# Side-chain swaps in a minibinder for acyl carrier protein

The target is acyl carrier protein: MNKEEIITKINGFLVDEFEVEEELIEPQADLKETLDLDSLDYVDLVVEIESNFGFKVSPEDFTEIKTFQDFYDYVIQKVEAQ

The starting binder is: HRRAREEARKRRLIELVENYPSLEEFLEEVREFVENGEGGESDEIIEILADAADEYFEYKAEEEEED

Structure prediction before any mutation:
């Protein structure tokens, strides 16, 4: 799975499952402010990441993630390390 | 996610952990990370996850008591 496919998959489930407005998804946009998810939705997001990509999410991983680009880079790195 | 939130949130959280057993360990790790204060105060997503973790373990503790 290449980088573009990973990004497309992420944006897909953010729009489809979490009802994030596609127009607001931009690489430099703040992830937390744009997603505007509650606590259960973030648990759901962790499940979606693990089920779509097959790697384990660790809570400390979120300390590095501020923008959508940070999120994409995180997932890409984890997928490539598999 | 457009479902009634009050009762459904608790049940959904429990069901998620039952269906994804590694999630309980993840939620426990979230609590430990927050309690140790290392990434602490400014890590807003972890704090939101900590709320879910607290809710889950509070429910589990209540389940062990008869109501």
């Amino acid at each position: 799975m290449n980088k573009e496919e990973i990004i497309t998959k992420i944006n897909g489930f953010l729009v489809d499952e979490f009802e994030v407005e596609e127009e607001l998804i931009e690489p430099q946009a703040d992830l937390k402010e744009t997603l505007d998810l509650d606590s259960l939705d973030y648990v759901d997001l962790v499940v979606e990441i693990e089920s779509n990509f097959g790697f384990k999410v660790s809570p400390e991983d979120f300390t590095e993630i501020k923008t959508f680009q940070d999120f994409y880079d995180y997932v890409i790195q984890k997928v490539e390390a598999q | 996610h457009r479902r009634a939130r009050e009762e459904a949130r608790k049940r959904r959280l429990i069901e998620l952990v039952e269906n994804y057993p590694s999630l309980e360990e993840f939620l426990e790790e979230v609590r430990e990370f927050v309690e140790n204060g290392e990434g602490g105060e400014s890590d807003e997503i972890i704090e939101i996850l900590a709320d879910a973790a607290d809710e889950y373990f509070e429910y589990k503790a209540e389940e062990e008591e008869e109501d």

The structures and binding effects described here, however plausible, are computed rather than measured.

## Asp43 to Pro

In the modelled complex, the aspartate 43 to proline candidate binds about as favorably as the starting design, which remains the current lead. This loop position still touches the target's Thr63 but gives up a hydrogen bond to its backbone, and binder Leu49 loses contact with target Phe62. The losses carry no evident net cost.

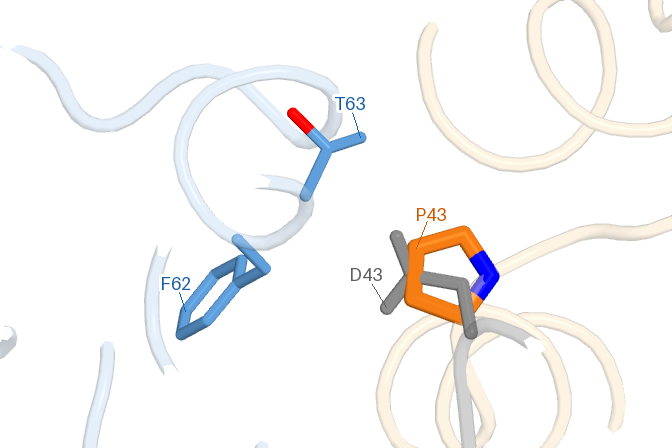
Aspartate 43 to proline, with the old side chain gray, the new one orange, and target Phe62 and Thr63 blue. Dashes in these pictures mark polar contacts in a single prediction; a bond that most other predictions lack is treated as absent in the text.

## Tyr20 to Ser, Phe26 to His, Ala52 to Pro

Swapping tyrosine 20 to serine, phenylalanine 26 to histidine and alanine 52 to proline lowers predicted affinity, so the lead stays. Ser20 loses the target's Val47. His26 keeps target Val46 and Val57 through Pro59, adding a hydrogen bond to the Val57 backbone, and Pro52 gains target Val43. A polar ring on a greasy patch, or proline within helix 3, may outweigh those gains.

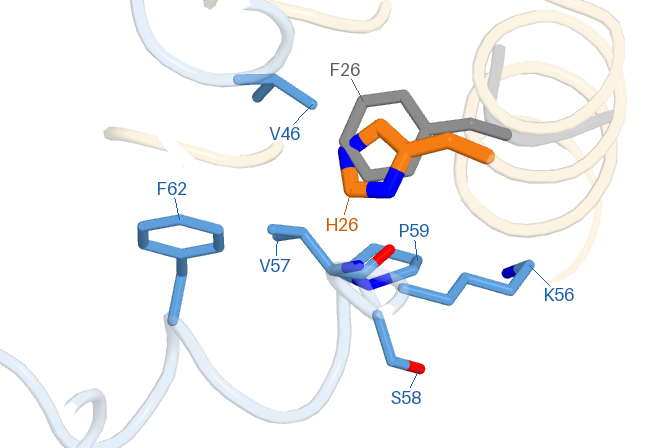
Phenylalanine 26 to histidine beside target Val46, Val57 and Pro59.

## Tyr20 to His, Asp43 to Ser, Glu47 to Gln

With tyrosine 20 to histidine, aspartate 43 to serine and glutamate 47 to glutamine, the predicted interaction is essentially preserved, and the lead stands. His20 rests on target Val47 as tyrosine did. Ser43 loses the hydrogen bond and only grazes target Thr63, which binder Ile46 now contacts, perhaps compensating. Binder position 47 has no lasting contact either way.

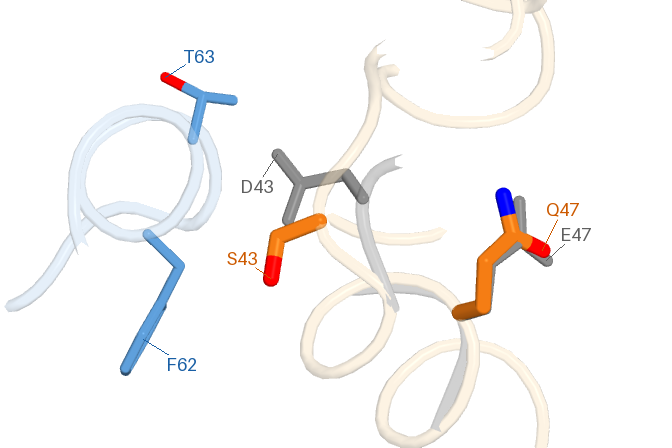
Aspartate 43 to serine and glutamate 47 to glutamine, with target Phe62 and Thr63.

## His1 to Arg, Glu25 to Lys, Ala52 to Thr

The candidate carrying histidine 1 to arginine, glutamate 25 to lysine and alanine 52 to threonine is modelled to bind about as well as the current lead, and is set aside. Position 1 stays off the interface, and position 25 loses only a glancing contact with target Lys56. Thr52 trades target Ser39 for Val43, apparently an even exchange.

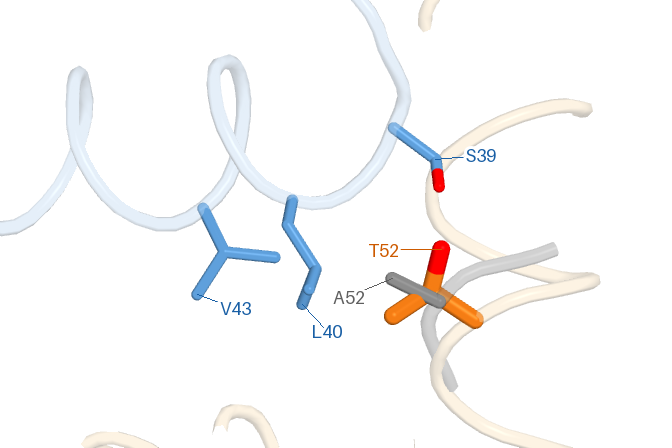
Alanine 52 to threonine near target Ser39, Leu40 and Val43.

## Glu25 to Arg, Leu27 to Trp, Phe33 to Asn

Changing glutamate 25 to arginine, leucine 27 to tryptophan and phenylalanine 33 to asparagine sharply reduces predicted affinity, and these helix 2 swaps are dropped. The candidate cannot be placed reliably, so its contacts are unknown. In the lead, Phe33 covers target Glu60 and Thr63, while the other two only brush the target. Losing that cover or accommodating a bulky tryptophan could be responsible.

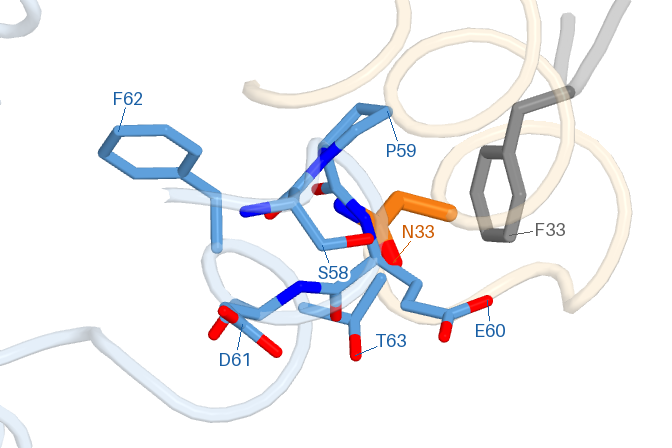
Phenylalanine 33 to asparagine, overlaid on the lead's pose near target Glu60 and Thr63.

## Leu23 to Phe, Ile45 to Leu

With leucine 23 to phenylalanine and isoleucine 45 to leucine, the computed interaction is greatly weakened, and neither is kept. On helix 2, Phe23 adds target Val46 to Val43 and Val47, and Glu25 gains a salt bridge to target Lys56. On helix 3, Leu45 keeps target Lys32 and Tyr42 but loses Phe62. Both swaps stay hydrophobic, so shape is the likely problem, whether the larger ring or the shifted branch.

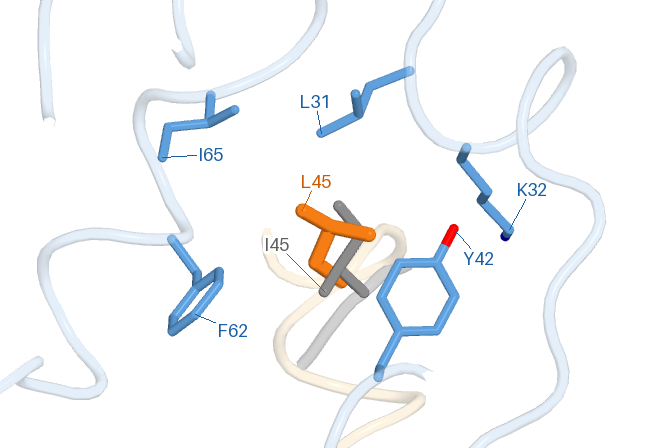
Isoleucine 45 to leucine among target Lys32, Tyr42 and Phe62.

## Ile46 to Val, Leu49 to Tyr, Ala52 to Leu

Modelled with isoleucine 46 to valine, leucine 49 to tyrosine and alanine 52 to leucine, the binder roughly matches the current lead and does not replace it. Along helix 3, Val46 moves from target Pro59 to Phe62, and Tyr49 trades target Val43 for Val46 while hydrogen bonding to the target's Tyr42 backbone. Leu52 adds target Leu40 and Val43. The contacts do not explain why this broader coverage brings no gain.

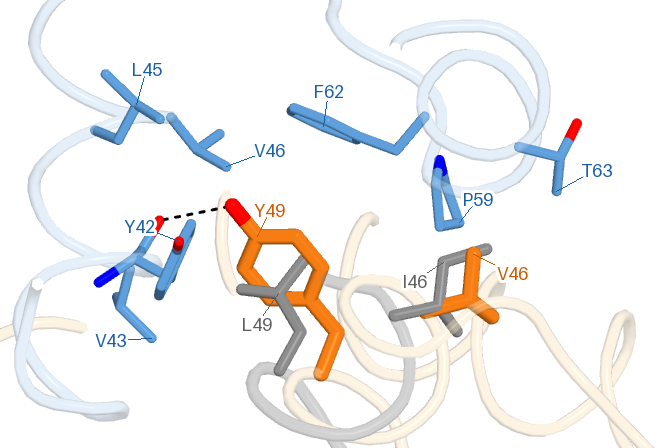
Leucine 49 to tyrosine and isoleucine 46 to valine, with target Tyr42, Val46 and Phe62.

## Leu16 to His, Val30 to Phe, Ile48 to Gln

Swapping leucine 16 to histidine, valine 30 to phenylalanine and isoleucine 48 to glutamine cuts expected affinity severely, and the lead holds. No dependable bound arrangement emerges. Previously, Leu16 skimmed target Leu40, Val43 and Asp44, Val30 met target Pro59, and Ile48 lay against target Lys32, Ser39 and Tyr42. Making two greasy positions polar could hurt, as could crowding Pro59.

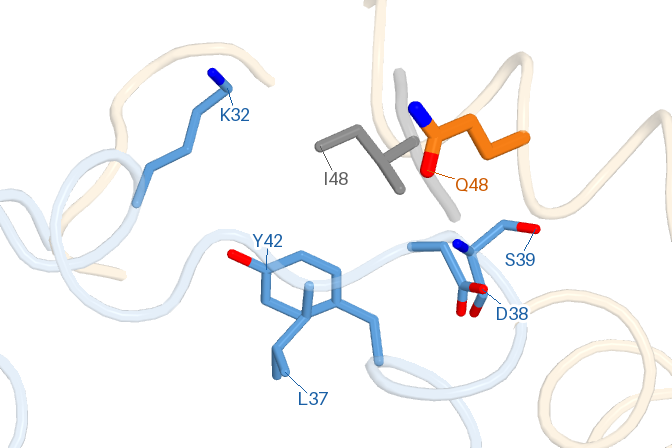
Isoleucine 48 to glutamine, overlaid on the lead's pose near target Lys32, Ser39 and Tyr42.

## Tyr20 to His

With tyrosine 20 to histidine alone, the predicted interaction is about the same, and the lead is unchanged. Either ring reaches from this loop to the target's Val47, suggesting that the contact needs neither tyrosine's full size nor its hydroxyl.

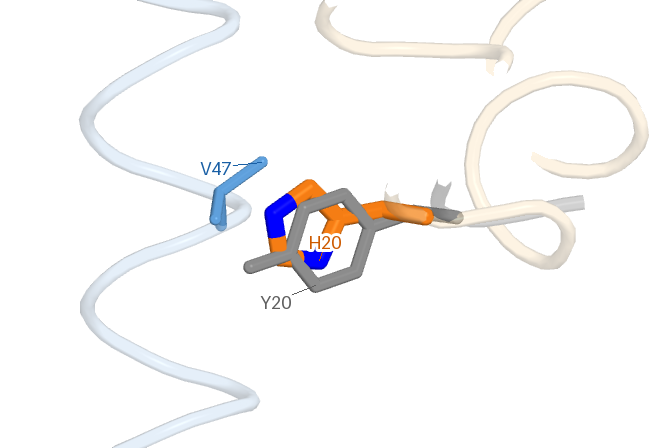
Tyrosine 20 to histidine beside target Val47.

## Arg11 to Ala, Asp43 to Ser

The candidate with arginine 11 to alanine and aspartate 43 to serine is computed to bind much like the current lead, and is not carried forward. Position 11, on helix 1, has no regular target partner before or after. Ser43 again lets go of the target's Thr63 backbone as binder Ile46 picks up that residue, so the hydrogen bond looks dispensable.

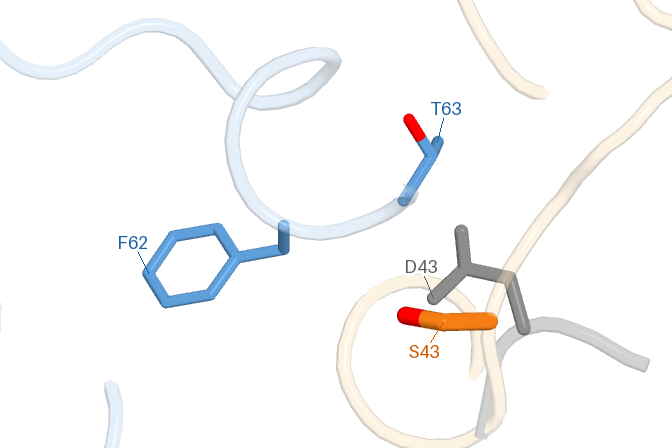
Aspartate 43 to serine near target Phe62 and Thr63.

## Phe33 to Met, Glu44 to Pro, Ile46 to Val

Changing phenylalanine 33 to methionine, glutamate 44 to proline and isoleucine 46 to valine raises predicted affinity, making this the current lead. Met33 keeps target Glu60 and exchanges Thr63 for Pro59. Pro44 still touches target Lys32 without the salt bridge, and Val46 only skims target Pro59, Phe62 and Thr63. Elsewhere, binder Glu25 forms a salt bridge with target Lys56, and binder Leu49 leaves target Val43.

Flexible methionine may fit better around Pro59, and proline may stabilize the start of helix 3, but their contributions cannot be separated.

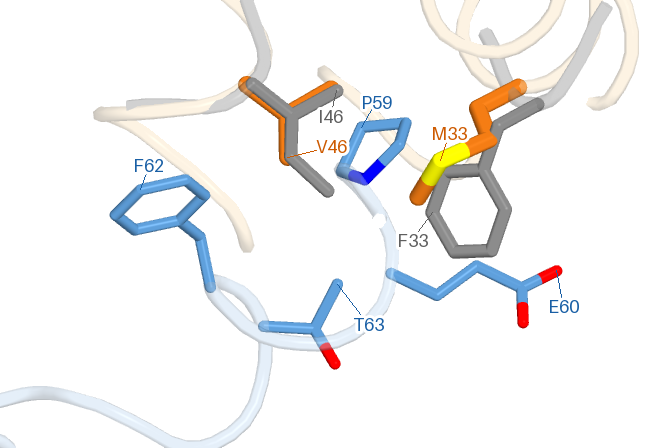
Phenylalanine 33 to methionine and isoleucine 46 to valine, with target Pro59, Glu60, Phe62 and Thr63.

## Tyr20 to His, Asp43 to Ala, Glu65 to Ala

With tyrosine 20 to histidine, aspartate 43 to alanine and glutamate 65 to alanine, the modelled interaction strengthens, and all three join the lead. His20 keeps target Val47, Ala43 touches target Thr63 more lightly, and position 65 stays off the interface, so contacts offer no explanation. Histidine alone was neutral earlier. Removing two carboxylates may ease repulsion from this acidic target, although earlier candidates lacking Asp43 gained nothing.

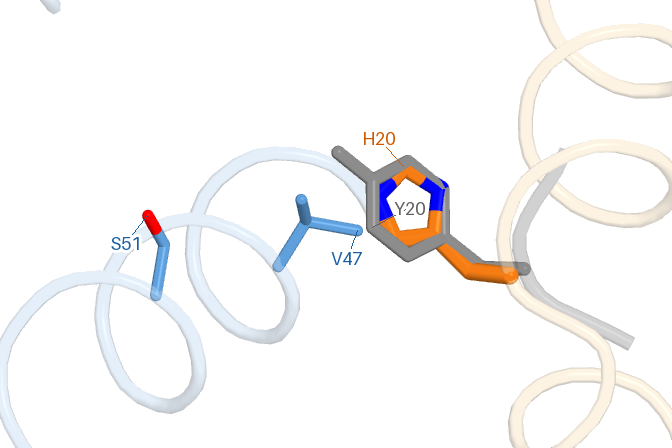
Tyrosine 20 to histidine near target Val47 and Ser51.

## Arg31 to Lys, Asp54 to Glu, Ala61 to Glu

In the computed complex, the candidate with arginine 31 to lysine, aspartate 54 to glutamate and alanine 61 to glutamate binds about as favorably as the current lead, which stays. None of these helical positions holds a target contact before or after. The extra negative charge is tolerated, which cautions against reading too much into net charge.

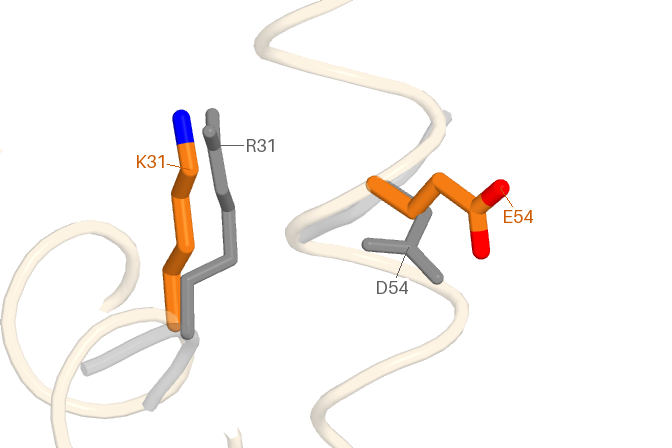
Arginine 31 to lysine and aspartate 54 to glutamate, with no target residue close enough to draw.

## Arg9 to Trp, Glu29 to Arg, Met33 to Lys

Swapping arginine 9 to tryptophan, glutamate 29 to arginine and methionine 33 to lysine decreases predicted affinity, so none is kept. Trp9, on helix 1, retains target Leu40 but forfeits the lead's salt bridge to target Asp38. Arg29 adds a bridge to target Glu60, and Lys33 keeps methionine's partners. Binder Leu13 and Ile48 lose target Val43 and Asp38, respectively. The new ion pair apparently cannot repay the losses around Asp38 and helix 1.

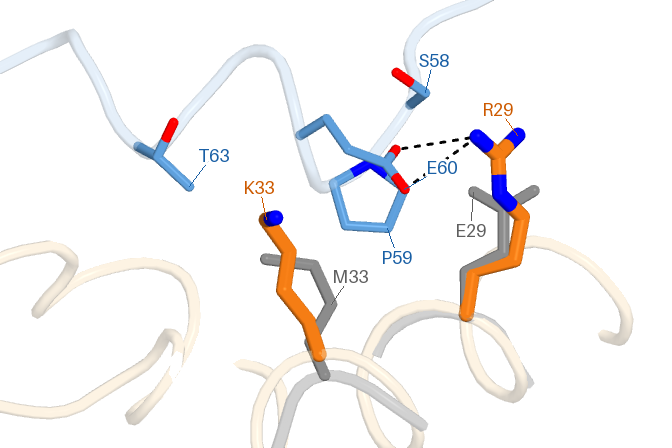
Methionine 33 to lysine and glutamate 29 to arginine beside target Pro59 and Glu60.

## Phe26 to Tyr, Leu27 to Ile, Glu29 to Asp

With phenylalanine 26 to tyrosine, leucine 27 to isoleucine and glutamate 29 to aspartate, the predicted interaction is far weaker, and the lead stands. Tyr26 loses target Phe62, which phenylalanine reaches in the current lead. Ile27 no longer brushes target Val43, while Asp29 keeps target Pro59. Binder Glu25 loses its salt bridge, though contacts appear elsewhere, including a hydrogen bond from binder Arg9 to target Ser39.

A hydroxyl may be costly on this hydrophobic patch, and isoleucine and aspartate both favor helices less than the residues they replace.

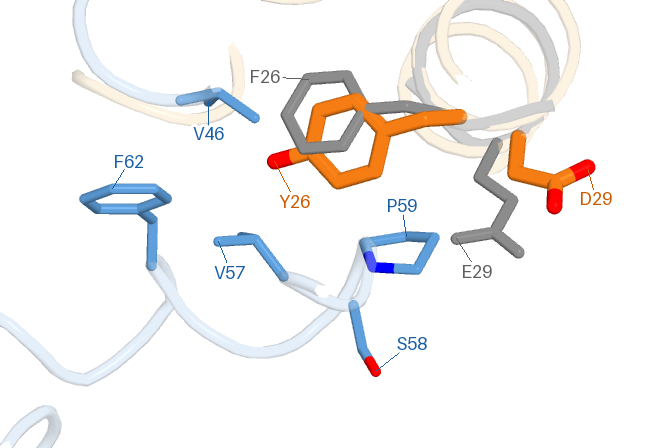
Phenylalanine 26 to tyrosine and glutamate 29 to aspartate, with target Val46, Pro59 and Phe62.

## Val30 to Ala, Gly39 to Ala

The candidate with valine 30 to alanine and glycine 39 to alanine is modelled to bind more favorably and becomes the current lead. Ala30 still meets target Pro59, and loop position 39 remains off the interface. Binder Arg9 gains a hydrogen bond to target Ser39, binder Leu16 gains target Val43, and binder Ile48 loses target Asp38. Alanine may suit helix 2 better than valine, or restrain the loop more than glycine.

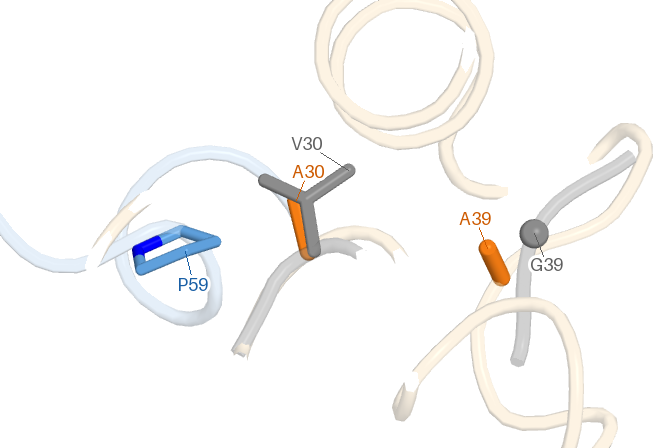
Valine 30 to alanine and glycine 39 to alanine, with target Pro59.

## Asp67 to Gln

Changing aspartate 67 to glutamine increases predicted affinity, and the swap is carried forward. Neither version of this last residue makes a lasting target contact, and binder Leu16 loses target Val43, so packing does not account for the gain. Weaker long-range repulsion from the acidic target is one possibility.

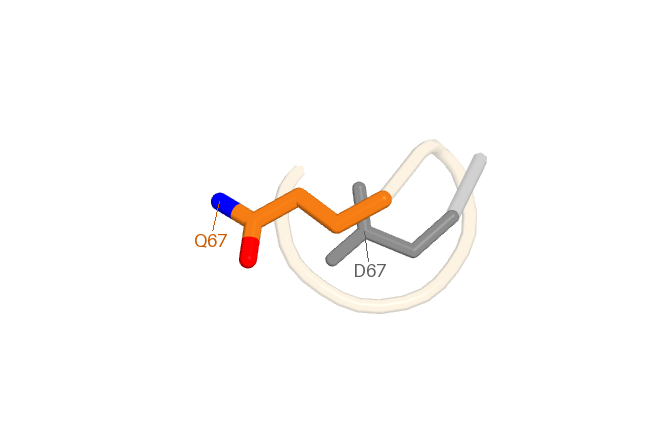
Aspartate 67 to glutamine, with no target residue close enough to draw.

## What this target wants from a binder

That last candidate is the best overall, predicted to bind far better than the start: HRRAREEARKRRLIELVENHPSLEEFLEEAREMVENGEAGESAPIVEILADAADEYFEYKAEEEAEQ

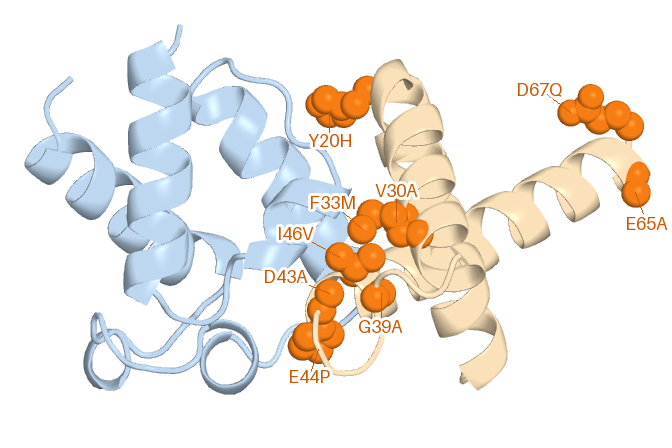
The final complex, with the target pale blue, the binder pale orange and side chains that differ from the start as orange spheres.

The predictions favor a closely fitted hydrophobic center. Binder Leu23 covers target Val43 and Val47, and binder Phe26 covers target Val46 and Val57 through Pro59. Binder Ile45, Ile48 and Leu49 gather around target Tyr42, between them reaching Lys32 and Phe62. On helix 1, Arg9, Arg12 and Leu13 surround target Leu40, with the arginines pairing with target Asp38 and Asp44.

Around that center, the favored binder has a ring at 20, small side chains at 30 and 43, methionine at 33, proline at 44 and uncharged glutamine at 67, although only the last shows a predicted benefit in isolation. Position 52 appears to accept alanine, threonine or leucine.

The predictions disfavor combinations that put polar groups at binder positions 16, 26, 33 or 48, reshape 23 and 45, add bulk at 27 or 30, remove Arg9, or place proline in the middle of helix 3. Those swaps came in groups, so each is only a suspect. An added hydrogen bond or salt bridge does not reliably improve predicted binding when the surrounding fit changes too.